User: What surface does this 63-residue minibinder cover on its target, a bifunctional DNA primase/polymerase-like protein from Kitasatospora viridis?

Target: MPGPESPQARLDLLMGSVAAGFPLAPAAHPAGHRCSCDRVGCPAPARHPLSFAWQSQATTDPEQLTRWLTRDPLANFITATGRAHDVLDVPAEAGRLALARLAELGVEGPVAAVGEDRYLFFTATRGTPEDEDEFWSSELDSHPDSMSEHPGLRWHCRGSYTLLPPAALPDGTEVRWLHGPEHPLPEPLRVLDVLTDACTEVGAVAEEQWLIG

Starting binder: MKKIKNISIIYRKNDKLYEFYIRIIFEDDGSYDVYVAAPVDGIPKDVNYILYLILKIIKTLVR

Backbone model:
Amino acid sequence: MPGPESPQARLDLLMGSVAAGFPLAPAAHPAGHRCSCDRVGCPAPARHPLSFAWQSQATTDPEQLTRWLTRDPLANFITATGRAHDVLDVPAEAGRLALARLAELGVEGPVAAVGEDRYLFFTATRGTPEDEDEFWSSELDSHPDSMSEHPGLRWHCRGSYTLLPPAALPDGTEVRWLHGPEHPLPEPLRVLDVLTDACTEVGAVAEEQWLIG
Amino acid sequence: MKKIKNISIIYRKNDKLYEFYIRIIFEDDGSYDVYVAAPVDGIPKDVNYILYLILKIIKTLVR
């Protein structure tokens, strides 16, 4: 099903996210095949917050959400990560495998799809520092060796955001819930192996097929 | 199956995007190599929690 069909349906879905405690702020939306922000060369059409102060603007206040949608019924919304939740963002193929496996393990949480491109797994937040008695810094190589974009897992923690369903992109892509925001947030470290294994598996299969063909 | 795991952590501040990359390569002898790449433009001062998260990710995945 494509994205929401009516302003009331959009409000209802966004209110579900507010009720789940996901702080949100207005984002740009599609304007034809372009971004509503009207910036020359917008690098993230319809996928970025409208305000530089999006972190402090982000709220779970349902009256504020209603005011935003009354003023701009077409607005997309971002959710600020690292406060109530994080998002583990994987290629859609990996997401489909992982979702089936997490269902078998009974650790399903909210999951959104960005068209056929990415799946967004909502989790509890782990971006907050705690006392650390184990030290790994001597094993880290801070020199960049492989700086290509990678189709693996992207972790959105404090200081990041993602689009919140329902959302629309200029190419017609819809951002939609596969598993709604009412589901409990799993611990991200509990699901990390499943997600990263799925990413590795789909990457290995794609490479193998290329070599054979 | 390839035994390479790739993770990035996304941080946004003042309309800038910073990506931290982790690659873990598991060798056949049970050993592993960890590669971490921080943003070339510098590391924002308020990201100590990201370094902590990186360590937790590595520790979890190499168990």

Advisor: It covers an exposed strand edge, neighboring loops and a helix face. The binder's first strand pairs with the target backbone at L153, W155 and G159, while its helix lies against target R126, W136, W155 and L192. Every structure and outcome here is computed, without experimental confirmation. Each variant is compared with its parent, the best design up to that point.

User: Binder Y32, in the third strand, and I54, in the helix, have no steady target contacts. How would Y32I/I54V change engagement?

Advisor: It greatly weakens predicted engagement, and the complex cannot be modelled reliably. Both substitutes are smaller, so the binder's own packing may suffer, but their effects cannot be separated.

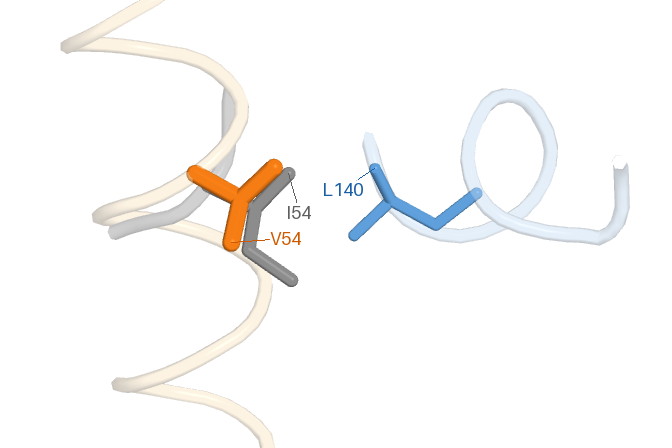
Binder change I54V near target L140, with the old side chain gray, the new one orange and target residues blue. Only one of the repeated predictions is pictured each time, with dashes for its possible hydrogen bonds; the description keeps to bonds found in a majority of the models.

User: Binder L55, in the helix, rests against target W136. Does L55K improve recognition?

Advisor: Yes, predicted recognition improves greatly, and this variant becomes the parent. K55 keeps the W136 contact, reaches target F135 and hydrogen-bonds to the backbone of target E132. Elsewhere, binder N6 and V36 gain hydrogen bonds to the backbones of target H150 and D141, respectively. Lysine probably suits this aromatic, acidic loop because its carbon chain can lie against rings while its tip carries a positive charge.

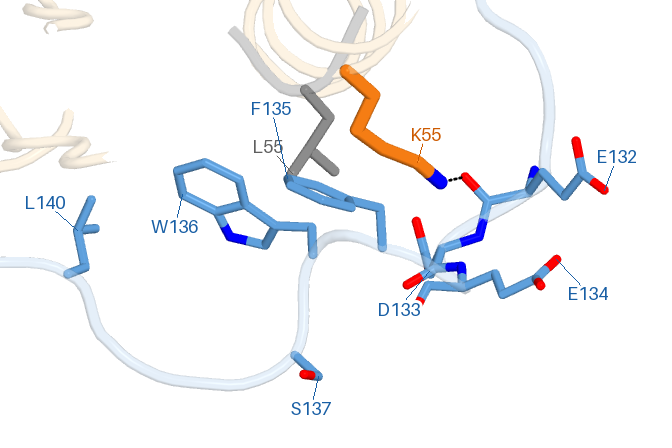
Binder change L55K beside target E132, F135 and W136.

User: Binder A37 ends the third strand against target P144, and A38 touches target L140 and pairs its backbone with D141. Does A37V/A38E leave binding unchanged?

Advisor: No, predicted binding drops sharply. V37 still meets P144, but E38 only grazes L140. The backbone bonds to D141 disappear, as do binder K55's contacts with E132 and F135. An acid beside D141 may be repelled, or the larger side chains may crowd the loop.

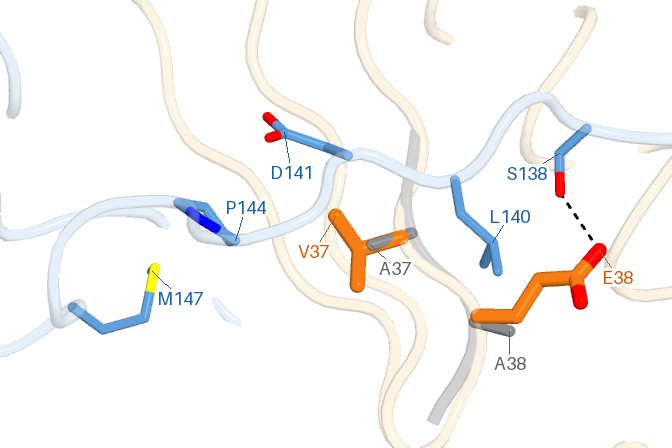
Binder changes A37V/A38E near target L140, D141 and P144.

User: Binder R12, in the first strand, pairs its backbone with target G159 and both packs against and hydrogen-bonds to S160 and Y161. Would R12N make a stronger or weaker binder?

Advisor: Much weaker, by prediction. N12 retains the G159 pairing and rests on Y161, but loses the hydrogen bonds to S160 and Y161. New packing by binder Y11 and L51 does not compensate. Asparagine is polar, yet probably too short to replace arginine here.

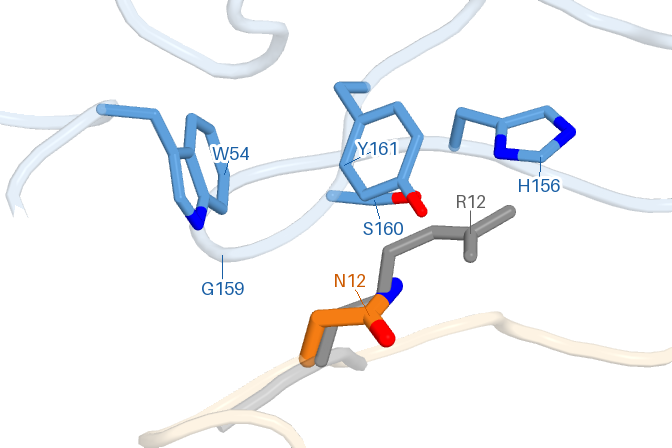
Binder change R12N beside target G159, S160 and Y161.

User: In the same strand, binder K5 forms salt bridges with target D193 and D197 and hydrogen-bonds to T196. Binder I10 pairs with target W155 and contacts R154, H156 and S160. Is K5N/I10L a better binder than the parent?

Advisor: No, it is predicted to be far poorer, with no dependable placement on the target. Asparagine cannot form those salt bridges, and leucine favors strands less than isoleucine does. Either could contribute.

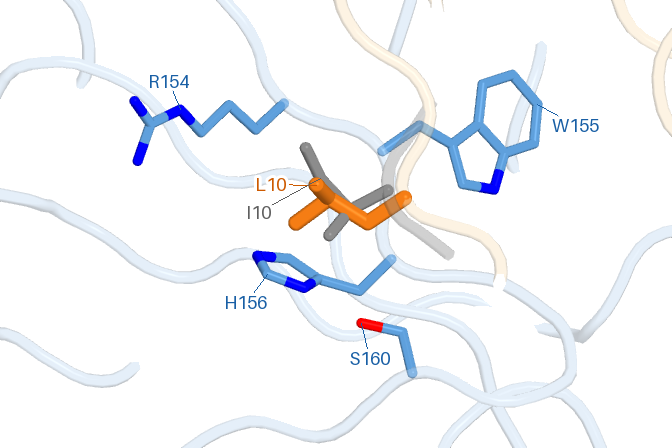
Binder change I10L near target R154, W155, H156 and S160.

User: Binder I7, in the first strand, touches target T196, while P44, in a loop, has no steady target contact. How would I7V/P44I change engagement?

Advisor: It strengthens predicted engagement, and both changes join L55K in the parent. V7 sits against target L153, and I44 makes no lasting contact. Binder D46 now meets target R158, and binder Y49 and Y52 hydrogen-bond to R126, although bonds to H150 and D141 and packing on P144 are lost. The binder may settle differently, but neither change can be credited alone.

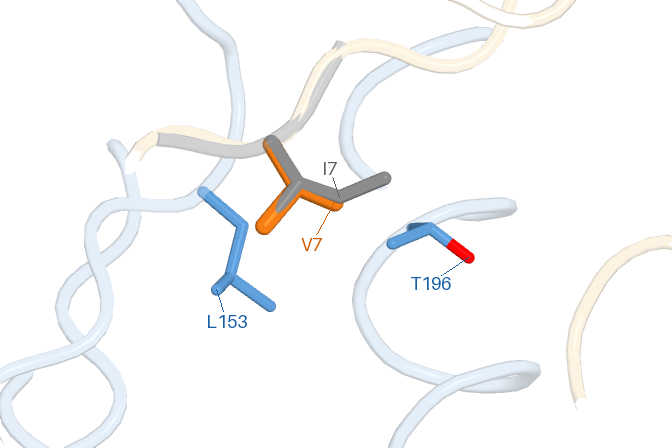
Binder change I7V near target L153 and T196.

User: In this parent, binder R12 still pairs with target G159 and hydrogen-bonds to S160 and the Y161 backbone. Does R12L improve recognition?

Advisor: No, predicted recognition worsens greatly. L12 keeps the G159 pairing and Y161 packing but loses the other hydrogen bonds, and binder D15 loses its salt bridge with target R39. Since asparagine also fares badly, the position seems to need both length and hydrogen-bond donors.

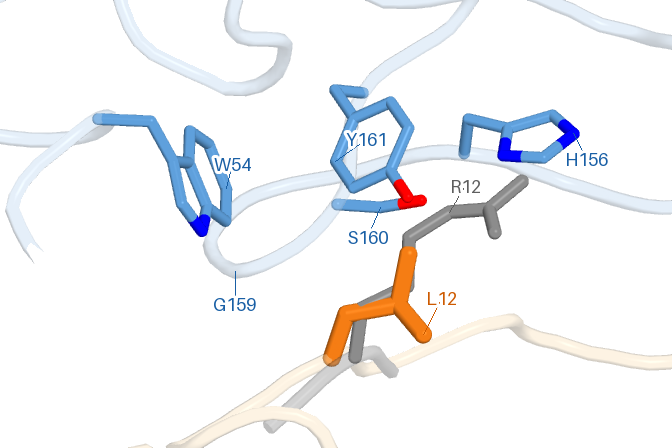
Binder change R12L beside target G159, S160 and Y161.

User: Binder A37 now just brushes target M147, while L53, in the helix, nestles against target R126, W155 and C157. Does A37G/L53A leave binding unchanged?

Advisor: No, predicted binding falls steeply, and the binder's position becomes uncertain. Alanine would leave a gap where leucine covers W155, which is a plausible cause, though glycine could also loosen the third strand.

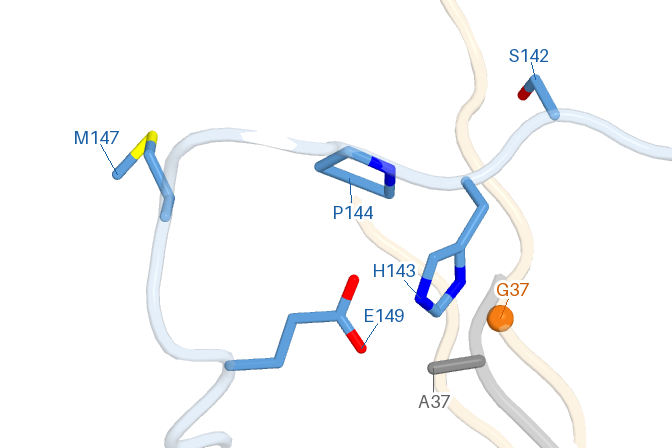
Binder change A37G near target P144 and M147.

User: Binder K5 bridges to target D193 and D197. Y49, in the binder's helix, lies against target R126, T128, C157 and R158 and hydrogen-bonds to the R126 backbone. Would K5A/Y49D make a stronger or weaker binder?

Advisor: The prediction is much weaker, with no trustworthy arrangement of the complex. The pair removes a positive charge and a broad aromatic surface together. Aspartate might seem suited to the nearby arginines, but it cannot fill tyrosine's space. Each change's share is unknown.

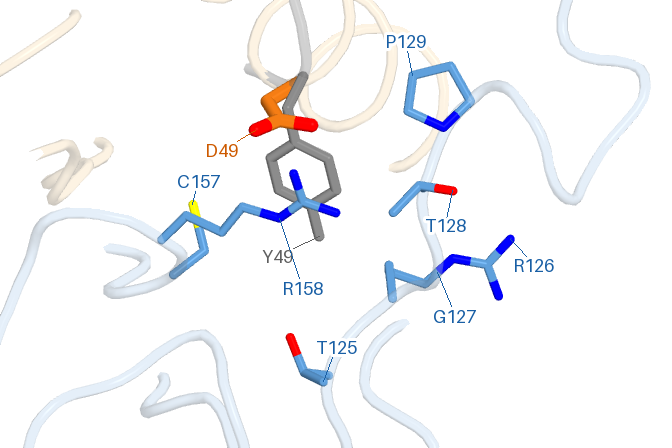
Binder change Y49D, laid onto the parent's pose, near target R126, T128, C157 and R158.

User: Binder S8, in the first strand, touches target P151 and pairs its backbone with L153 and W155. Is S8A a better binder than the parent?

Advisor: No, it is predicted to be much poorer. The backbone pairing survives, but the P151 contact goes and the binder shifts, with its K3 gaining a salt bridge to target D197. The serine hydroxyl may help seat the strand, although no hydrogen bond from it to the target is evident.

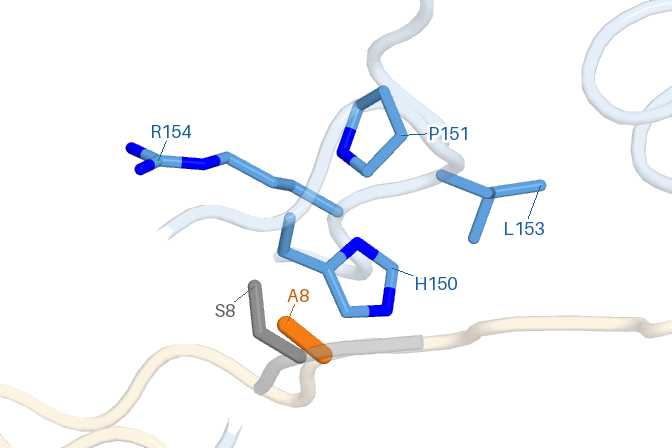
Binder change S8A near target P151, L153 and R154.

User: Binder I10 pairs with target W155 and touches R154 and H156. Y52, in the binder's helix, hydrogen-bonds to target R126 and the G127 backbone and rests on P129 and E132. How would I10L/Y52D change engagement?

Advisor: It weakens predicted engagement considerably. L10 keeps isoleucine's contacts, whereas D52 loses steady contact altogether, and binder K5 and R12 lose some hydrogen bonding. That points toward the missing tyrosine, but I10L appears in another poor variant too and cannot be cleared.

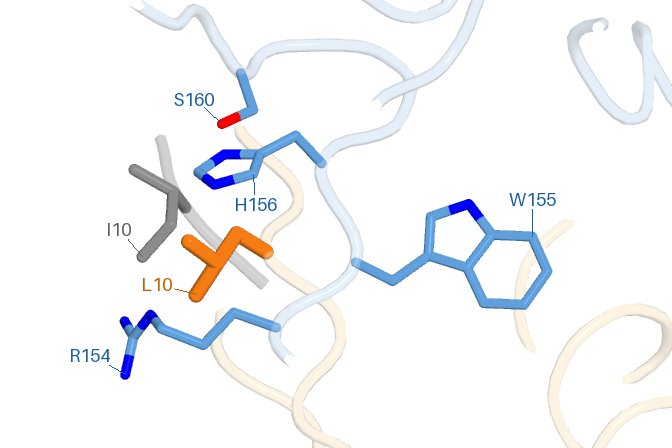
Binder change I10L beside target R154, W155 and H156.

User: Binder I50, in the helix, only skims target C157. Does I50L improve recognition?

Advisor: No, predicted recognition is far worse. L50 skims C157 just as lightly. Binder R12 loses its bond to the target Y161 backbone, while binder K3, A37 and A38 gain contacts. These differences do not readily explain so large a drop.

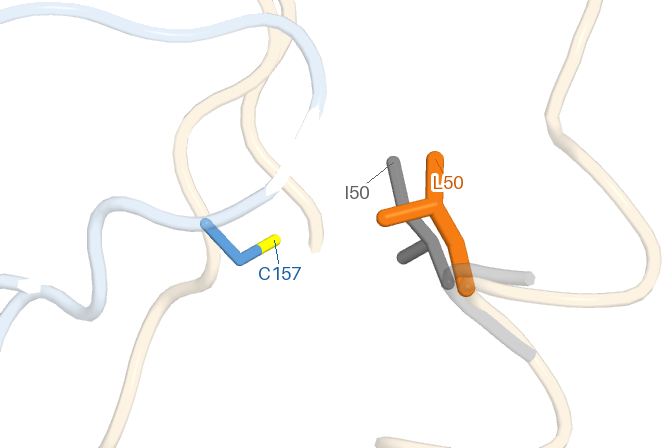
Binder change I50L near target C157.

User: Binder I4, early in the first strand, hydrogen-bonds through its backbone to target T200. Does I4L leave binding unchanged?

Advisor: Yes, predicted binding is about the same, and the parent keeps I4. L4 makes the same bond, and binder Y11 gains contact with target R158. A backbone interaction can plausibly accommodate either side chain.

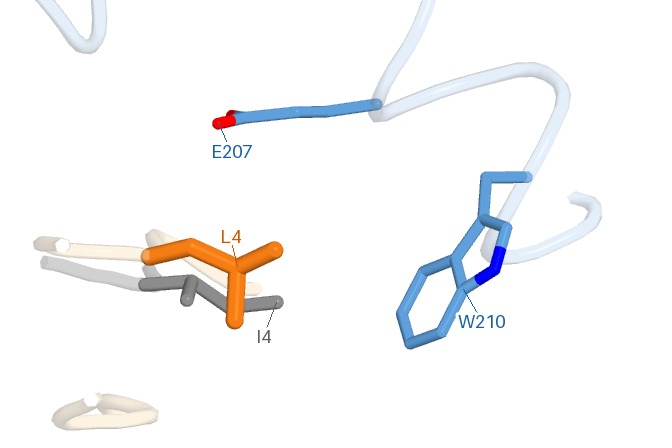
Binder change I4L near target E207 and W210.

User: Binder K56, in the helix, sits close to target R126, another positive charge. Would K56N make a stronger or weaker binder?

Advisor: Much weaker, as modelled. N56 makes only glancing contact with target L189. Binder K5 loses its bond to T196 and Y49 its packing on R126, while binder D46 gains a salt bridge with R158 and M1 touches E208. Any relief of repulsion seems outweighed, perhaps because lysine better supports the helix or complements target E132 and E134 nearby.

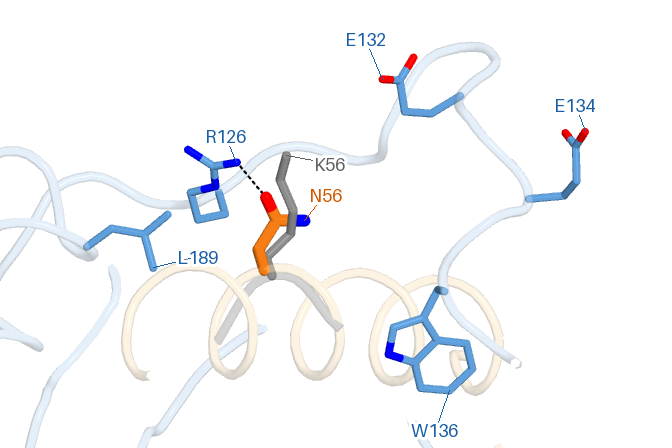
Binder change K56N near target R126, E132, E134 and L189.

User: Binder K55 now touches only target W136, and K59, further along the helix, has no steady target contact. Is K55N/K59G a better binder than the parent?

Advisor: No, it is predicted to be far poorer, and no reliable complex emerges. Asparagine offers W136 less surface, glycine tends to destabilize helices, and the pair removes positive charge near an acidic loop. These possibilities cannot be told apart.

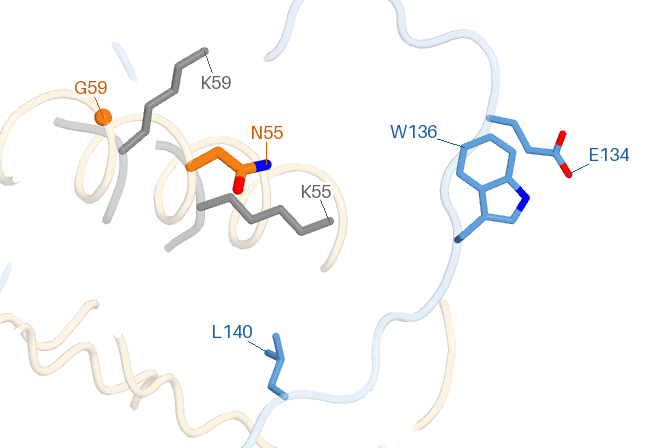
Binder changes K55N/K59G near target E134, W136 and L140.

User: Which design comes out best overall?

Advisor: I7V/P44I/L55K, which has a confidently modelled interface and is predicted to bind far better than the starting design.

Final binder: MKKIKNVSIIYRKNDKLYEFYIRIIFEDDGSYDVYVAAPVDGIIKDVNYILYLIKKIIKTLVR

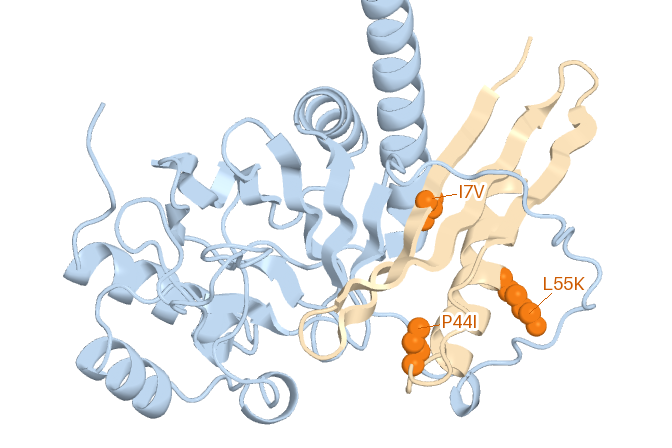
The final complex, with the target pale blue, the binder pale orange and side chains that differ from the start as orange spheres.

User: What does this target want from a binder?

Advisor: The predictions favor a strand that pairs with target L153, W155 and G159, carrying serine at binder position 8 and a long, hydrogen-bonding arginine at 12 for target S160 and Y161. On the binder's helix, they favor lysine over leucine at 55, beside target W136, along with lysine at 56 and isoleucine at 50 for less clear reasons.

Support for other binder positions comes from modelled contacts and paired changes. It suggests a positive charge at 5 for target D193 and D197, tyrosines at 49 and 52 around target R126, and V7 together with I44. Hydrophobic side chains at 53, 57 and 61 cover target W155 and L192.

The predictions argue against shortening R12, trimming the helix's large side chains, or removing a lysine merely because it neighbors an arginine. Position 4 tolerates leucine, but even conservative changes such as S8A and I50L can carry a large predicted cost.